Designing a helical binder for molybdenum cofactor biosynthesis protein E

How can a small helical protein cover exposed aromatic rings while satisfying the charges and backbone polar groups around them? That is the problem at this site on molybdenum cofactor biosynthesis protein E from Lactobacillaceae. Every structure and binding effect below comes from a prediction model, so each is a presumably reasonable guess, not a measurement.

Target sequence: MSLIKITDQPINTDELTKSLIHPEFGGVDIFIGNIRKFTDEIETEKIEYTTYKKMAEKEMQKLADKVLAKGMDVVMVHRVGELKLADVAVFIGVAAPHRAEAFENCQFLIDQLKETVPIWKKEYDKDKIRWGGLGE

Starting binder: QESKVLKQLKKDYNYLEEKISKGEKLEDEKDKYGNKIISVSREANKNMSEEEKELVFDVIKKIVNILNQ

The binder meets the target with its second helix, which includes positions 30 to 45, and its third, which includes 53 to 68. Each variant is compared with the parent sequence, the best design so far. Mutated residues are always the binder's, and the partners they touch are the target's.

What happens with leucine in place of Ile38, glutamine in place of Glu54 and tryptophan in place of Leu67? Ile38 rests against the target's Met55, Pro118 and Leu134, Glu54 against Trp131, and Leu67 against Tyr52. Predicted affinity falls. All these contacts survive, and Gln54 adds a hydrogen bond to the target's Ile129 backbone, so the contacts do not explain the loss.

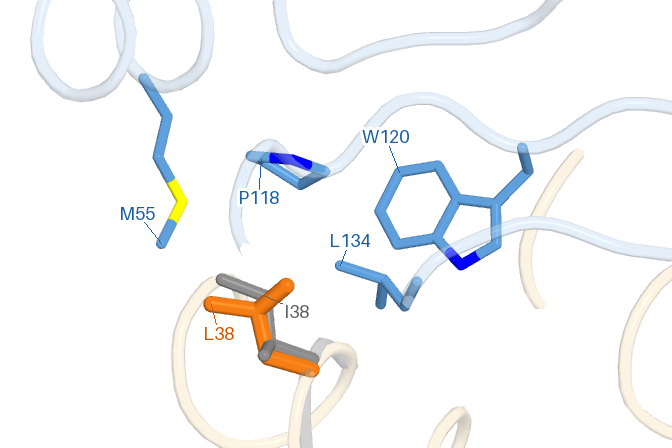
Leucine in place of Ile38 near the target's Met55, Pro118, Trp120 and Leu134, with the old side chain gray, the new one orange and target residues blue. The close-ups each come from a single predicted structure, whose polar contacts are dashed; only those that persist from model to model count as bonds in the text.

How does tyrosine in place of Lys30 fare, with alanine in place of Ser41 and glutamine in place of Lys61? Lys30 touches the target's Tyr52 near the like-charged Lys54, Ser41 hydrogen-bonds to Trp120, and Lys61 pairs with Glu48 and touches Trp131. Predicted affinity is about unchanged. The Trp120 bond and Glu48 salt bridge disappear, while Tyr30 makes a backbone hydrogen bond to Tyr52 and Gln61 bonds to Thr50. Gains and losses may cancel.

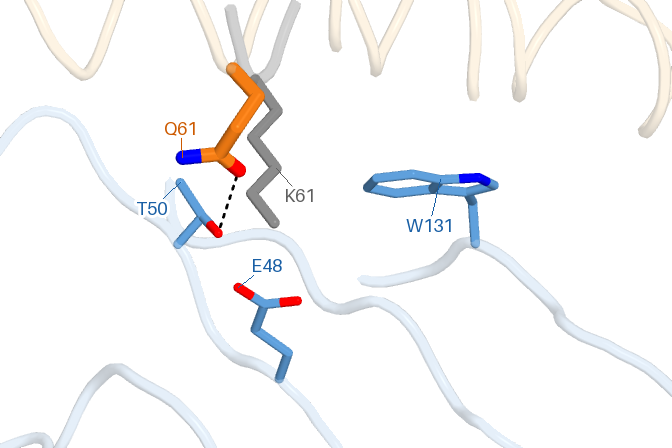
Glutamine in place of Lys61, with the target's Glu48, Thr50 and Trp131.

What about threonine in place of Asn45 and methionine in place of Val64? Asn45 hydrogen-bonds to the backbone of the target's loop residue Gly133, and Val64 nestles against Thr50, Thr51 and Trp120. The result is a large predicted loss, with no reliable placement of the binder. Threonine may be too short for the loop, or methionine too long for valine's niche.

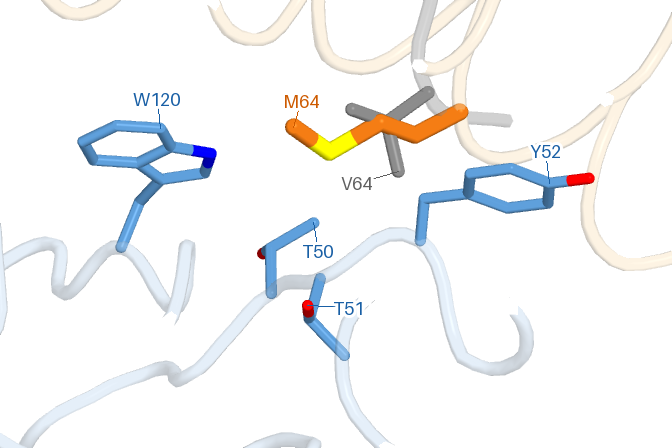
Methionine in place of Val64, with the target's Thr50, Thr51, Tyr52 and Trp120.

What follows from methionine in place of Lys30, leucine in place of Val64 and alanine in place of Asn68? Lys30 touches the target's Tyr52 and Val64 occupies its niche, while Asn68 touches Tyr52 and hydrogen-bonds to the backbone of Thr51 and Lys53. Predicted affinity is lower. Met30 and Ala68 still meet Tyr52, but Leu64 keeps only Trp120, and alanine cannot make the amide's bonds. Either loss could be responsible.

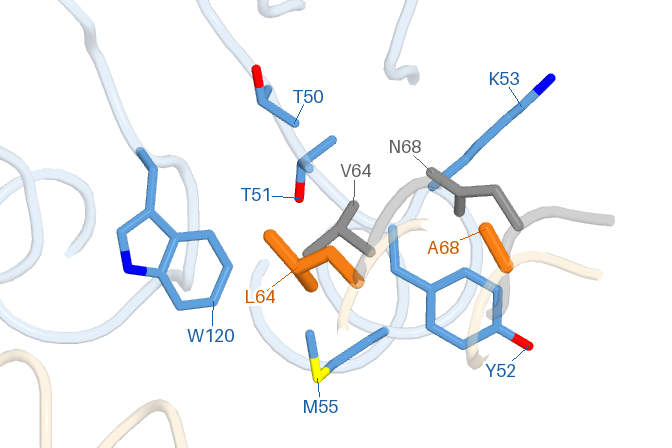
Leucine in place of Val64 and alanine in place of Asn68, with the target's Thr50 to Lys53, Met55 and Trp120.

What do histidine in place of Phe57, valine in place of Ile60 and lysine in place of Leu67 do? Phe57 spans the target's Trp120 and Trp131, Ile60 touches Trp120, and Leu67 touches Tyr52. Predicted affinity falls sharply, and the binder's position becomes uncertain. Each replacement is smaller or more polar, which probably leaves those rings poorly covered.

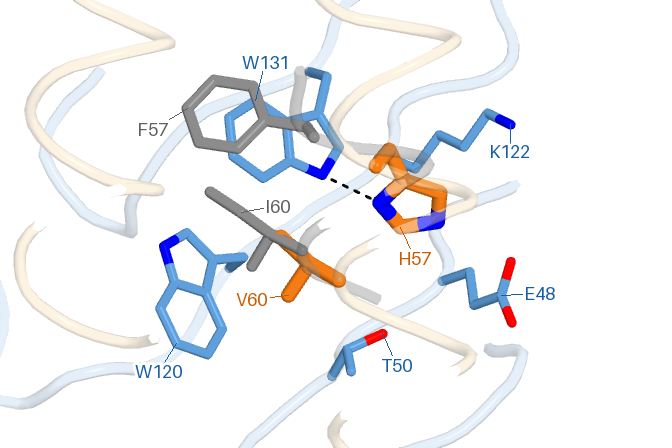
Histidine in place of Phe57 and valine in place of Ile60, with the target's Glu48, Thr50, Trp120, Lys122 and Trp131.

What is the effect of tryptophan in place of Asp58 and methionine in place of Asn68? Asp58 forms a salt bridge with the target's Lys122, and Asn68 bonds to the target backbone. The pair is predicted to diminish binding greatly, and no dependable complex emerges. Neither replacement can reproduce those polar interactions, a plausible cause.

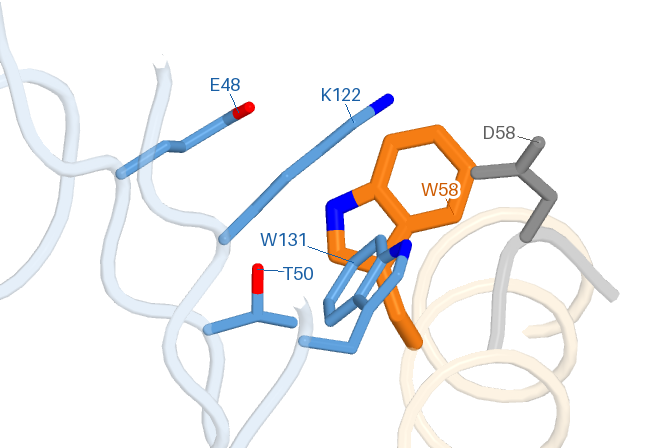
Tryptophan in place of Asp58, overlaid on the parent's pose, with the target's Glu48, Thr50, Lys122 and Trp131.

And methionine in place of Phe57, with valine in place of Asn68? The phenylalanine lies against both target tryptophans, and the asparagine beside Tyr52. Predicted affinity is far lower, without a trustworthy binding arrangement. Methionine remains hydrophobic, whereas valine gives up the amide's hydrogen bonds, making position 68 the likelier suspect.

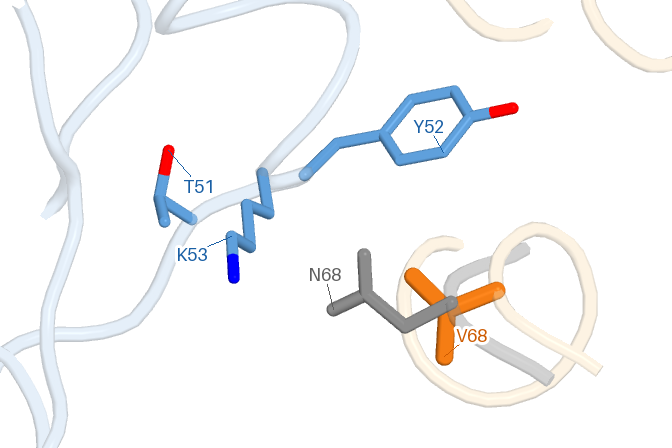
Valine in place of Asn68, with the target's Thr51, Tyr52 and Lys53.

How do glutamate in place of Asp31 and lysine in place of Val64 compare? Asp31 only grazes the target's Met55, while Val64 sits against Thr50, Thr51 and Trp120. The variant scores far below the parent sequence, and the model cannot settle its position. A long, charged side chain in valine's compact niche seems the more disruptive change.

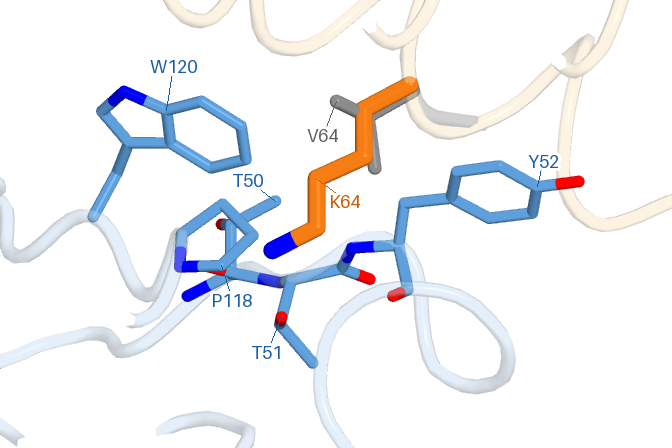
Lysine in place of Val64, overlaid on the parent's pose, with the target's Thr50, Thr51, Tyr52, Pro118 and Trp120.

What comes of leucine in place of Asn45, phenylalanine in place of Glu54 and glutamate in place of Asp58? The old residues meet the target's Gly133, Trp131 and Lys122, respectively. Predicted affinity falls steeply, and the complex is unresolved. Glutamate preserves the charge at 58, but leucine cannot hydrogen-bond to the loop, which may matter more.

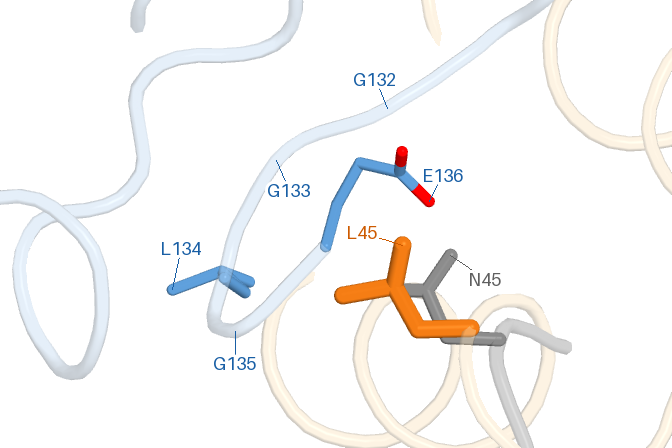
Leucine in place of Asn45, overlaid on the parent's pose, with the target's Gly132 to Glu136.

What if the binder has aspartate in place of Asn45 and valine in place of Leu67? Asn45 bonds to the target's Gly133, and Leu67 leans on Tyr52. This brings a large predicted loss and no credible docked structure. Aspartate resembles asparagine in shape but lacks its hydrogen-bond donor, and valine may fall short of the tyrosine.

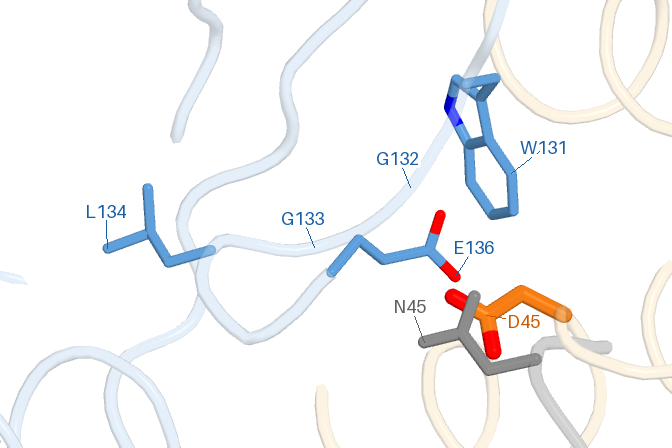
Aspartate in place of Asn45, with the target's Trp131 to Leu134 and Glu136.

What about tyrosine in place of Gly34 and methionine in place of Phe57? Gly34 scarcely reaches the target's Tyr52 and Met55, while Phe57 contacts both tryptophans. Predicted affinity is far higher, and this variant becomes the parent sequence. Tyr34 lies against Tyr52, Met55 and Pro118, and Met57 retains both tryptophans. The binder's Ile38 trades Met55 for Trp120, and its Lys53 now engages Trp131. The new ring probably fills space that glycine left empty, though neither mutation is tested alone. Met57's presence here also strengthens the earlier suspicion of Val68.

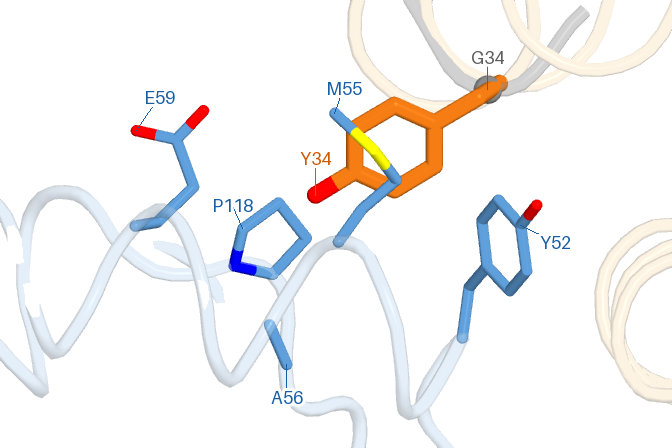
Tyrosine in place of Gly34, with the target's Tyr52, Met55, Ala56, Glu59 and Pro118.

How does this parent respond to valine in place of Ile38, threonine in place of Glu54 and glutamate in place of Asp58? Ile38 touches the target's Pro118 and Trp120, Glu54 touches Trp131, and Asp58 pairs with Lys122 and hydrogen-bonds to Trp131. Predicted affinity rises, and all three mutations are carried forward. Val38 and Thr54 keep the same partners. Glu58 preserves both polar interactions and also lies along Trp131, so its extra methylene may contribute.

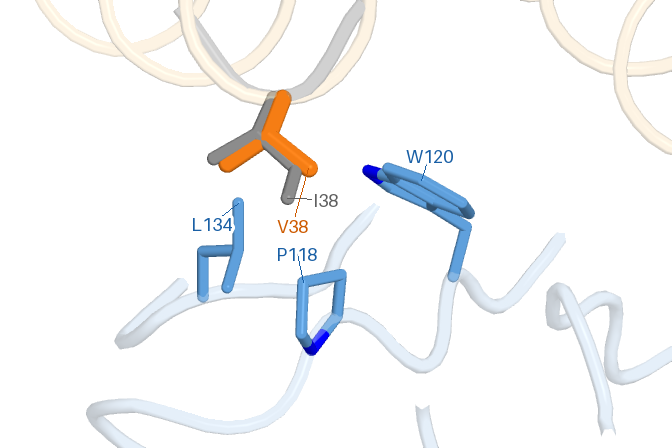
Valine in place of Ile38, with the target's Pro118, Trp120 and Leu134.

What happens with asparagine in place of Ser41 and aspartate in place of Glu58? Ser41 bonds to the target's Trp120, and Glu58 engages Lys122 and Trp131. The combination is predicted to diminish binding. Those polar bonds remain, but Asp58 no longer lies along Trp131, and the second helix loses contacts with the target's Pro118, Gly133 and Leu134. The bulkier Asn41 may nudge that helix aside.

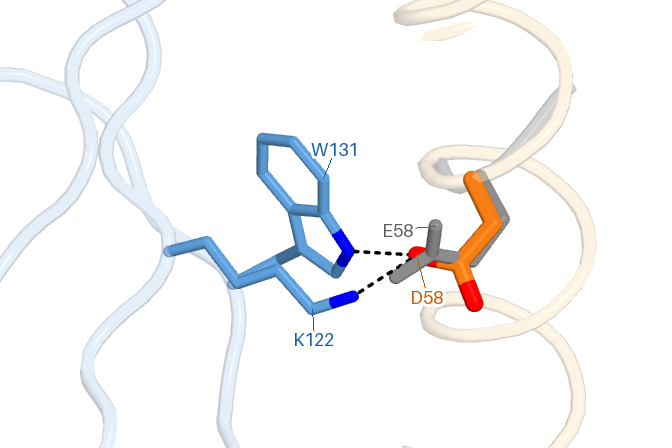
Aspartate in place of Glu58, with the target's Lys122 and Trp131.

What do leucine in place of Lys53, serine in place of Thr54 and phenylalanine in place of Asn68 bring? The binder's Lys53 and Thr54 touch the target's Trp131, the lysine also bonding to its backbone, and Asn68 bonds to the backbone around Tyr52. Predicted affinity is much lower, and the binding geometry is unreliable. Losing hydrogen bonds at both ends of the third helix is a plausible reason.

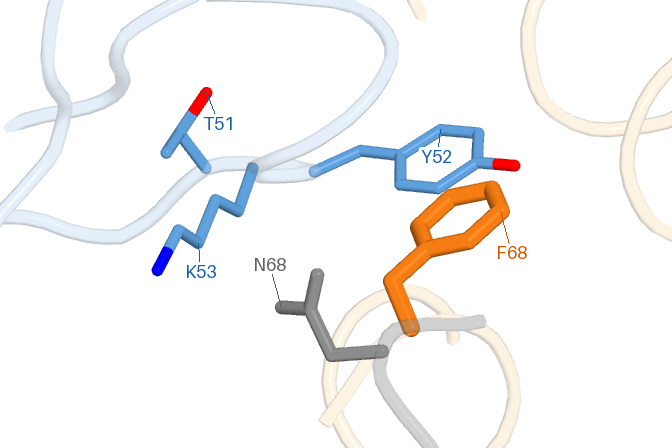
Phenylalanine in place of Asn68, with the target's Thr51, Tyr52 and Lys53.

How about lysine in place of Asn45, tyrosine in place of Lys53 and phenylalanine in place of Thr54? Asn45 meets the target's Gly133 and Glu136, and the other two meet Trp131. Predicted affinity holds roughly level. Lys45 keeps the Gly133 bond, suggesting that a long hydrogen-bond donor can serve here. Both new rings touch Trp131, and Phe54 reaches Lys122 and Ile129. However, position 53 loses its backbone bond and the binder's Ile60 and Val64 leave Trp120, perhaps offsetting this.

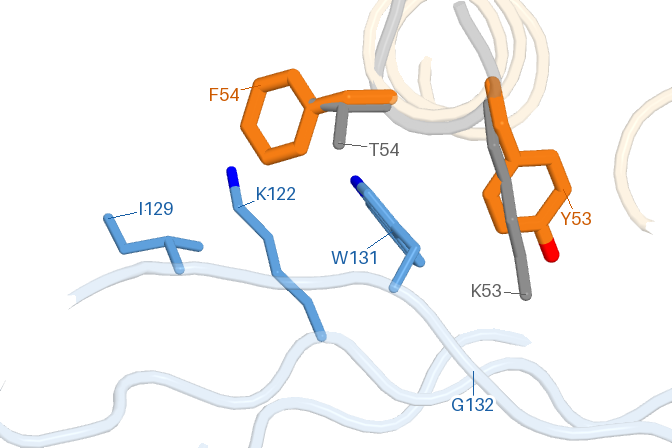
Phenylalanine in place of Thr54 and tyrosine in place of Lys53, with the target's Lys122, Ile129, Trp131 and Gly132.

What of leucine in place of Glu29 and phenylalanine in place of Thr54? Glu29 has no consistent target partner, and Thr54 touches Trp131. There is essentially no predicted change. Leu29 also makes no lasting contact, while Phe54 touches Trp131 and adds Ile129. Extra bulk at 54 appears tolerated but unrewarded.

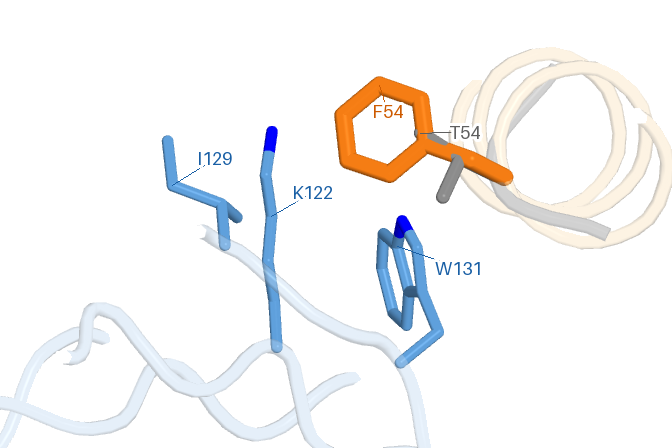
Phenylalanine in place of Thr54, with the target's Lys122, Ile129 and Trp131.

What follows from proline in place of Arg42 and leucine in place of Asn45? Arg42 rests on the target's Leu134, and Asn45 engages Gly133 and Glu136. Predicted affinity falls a long way. Neither new residue holds on to the target, Ser41 loses Trp120, and Glu58 loses its hydrogen bond to Trp131. Proline probably distorts the helix, while leucine offers the loop no donor.

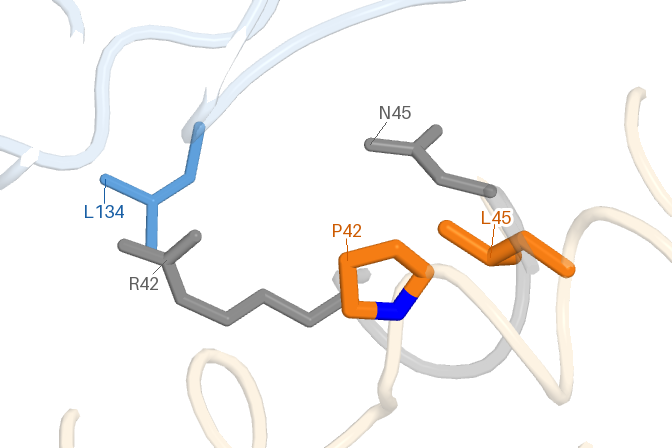
Proline in place of Arg42 and leucine in place of Asn45, with the earlier binder overlaid on the new pose near the target's Leu134.

The best design overall carries Tyr34, Val38, Thr54, Met57 and Glu58. Its predicted affinity is far higher than the starting binder's, and its interface is modelled with confidence.

Final binder: QESKVLKQLKKDYNYLEEKISKGEKLEDEKDKYYNKIVSVSREANKNMSEEEKTLVMEVIKKIVNILNQ

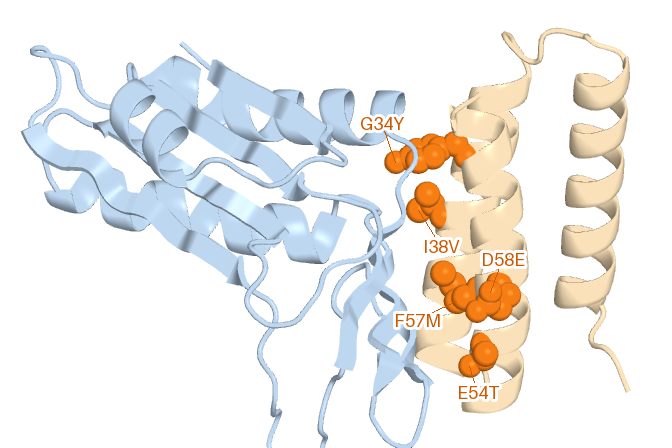
The final complex, with the target pale blue, the binder pale orange and side chains that differ from the start as orange spheres.

The predictions favor hydrophobic cover for the target's Trp120 and Trp131, supplied by the binder's Ile37, Val38, Met57, Ile60 and Val64. They favor tyrosine at 34, which lies against the target's Tyr52, Met55 and Pro118 and, in the final model, hydrogen-bonds to Glu59. The binder's Leu67 also covers Tyr52, and position 54 accepts small or aromatic side chains.

Around this core, the favored pattern is a small serine at 41, a donor such as asparagine or lysine at 45 for the target's Gly133, glutamate at 58 for its Lys122, and asparagine at 68 for its backbone. Every variant that replaces Asn68 or enlarges Val64 shows a predicted loss, as do those with threonine, leucine or aspartate at 45 or proline at 42. Since mutations always come in groups, these are patterns to avoid rather than verdicts on single residues.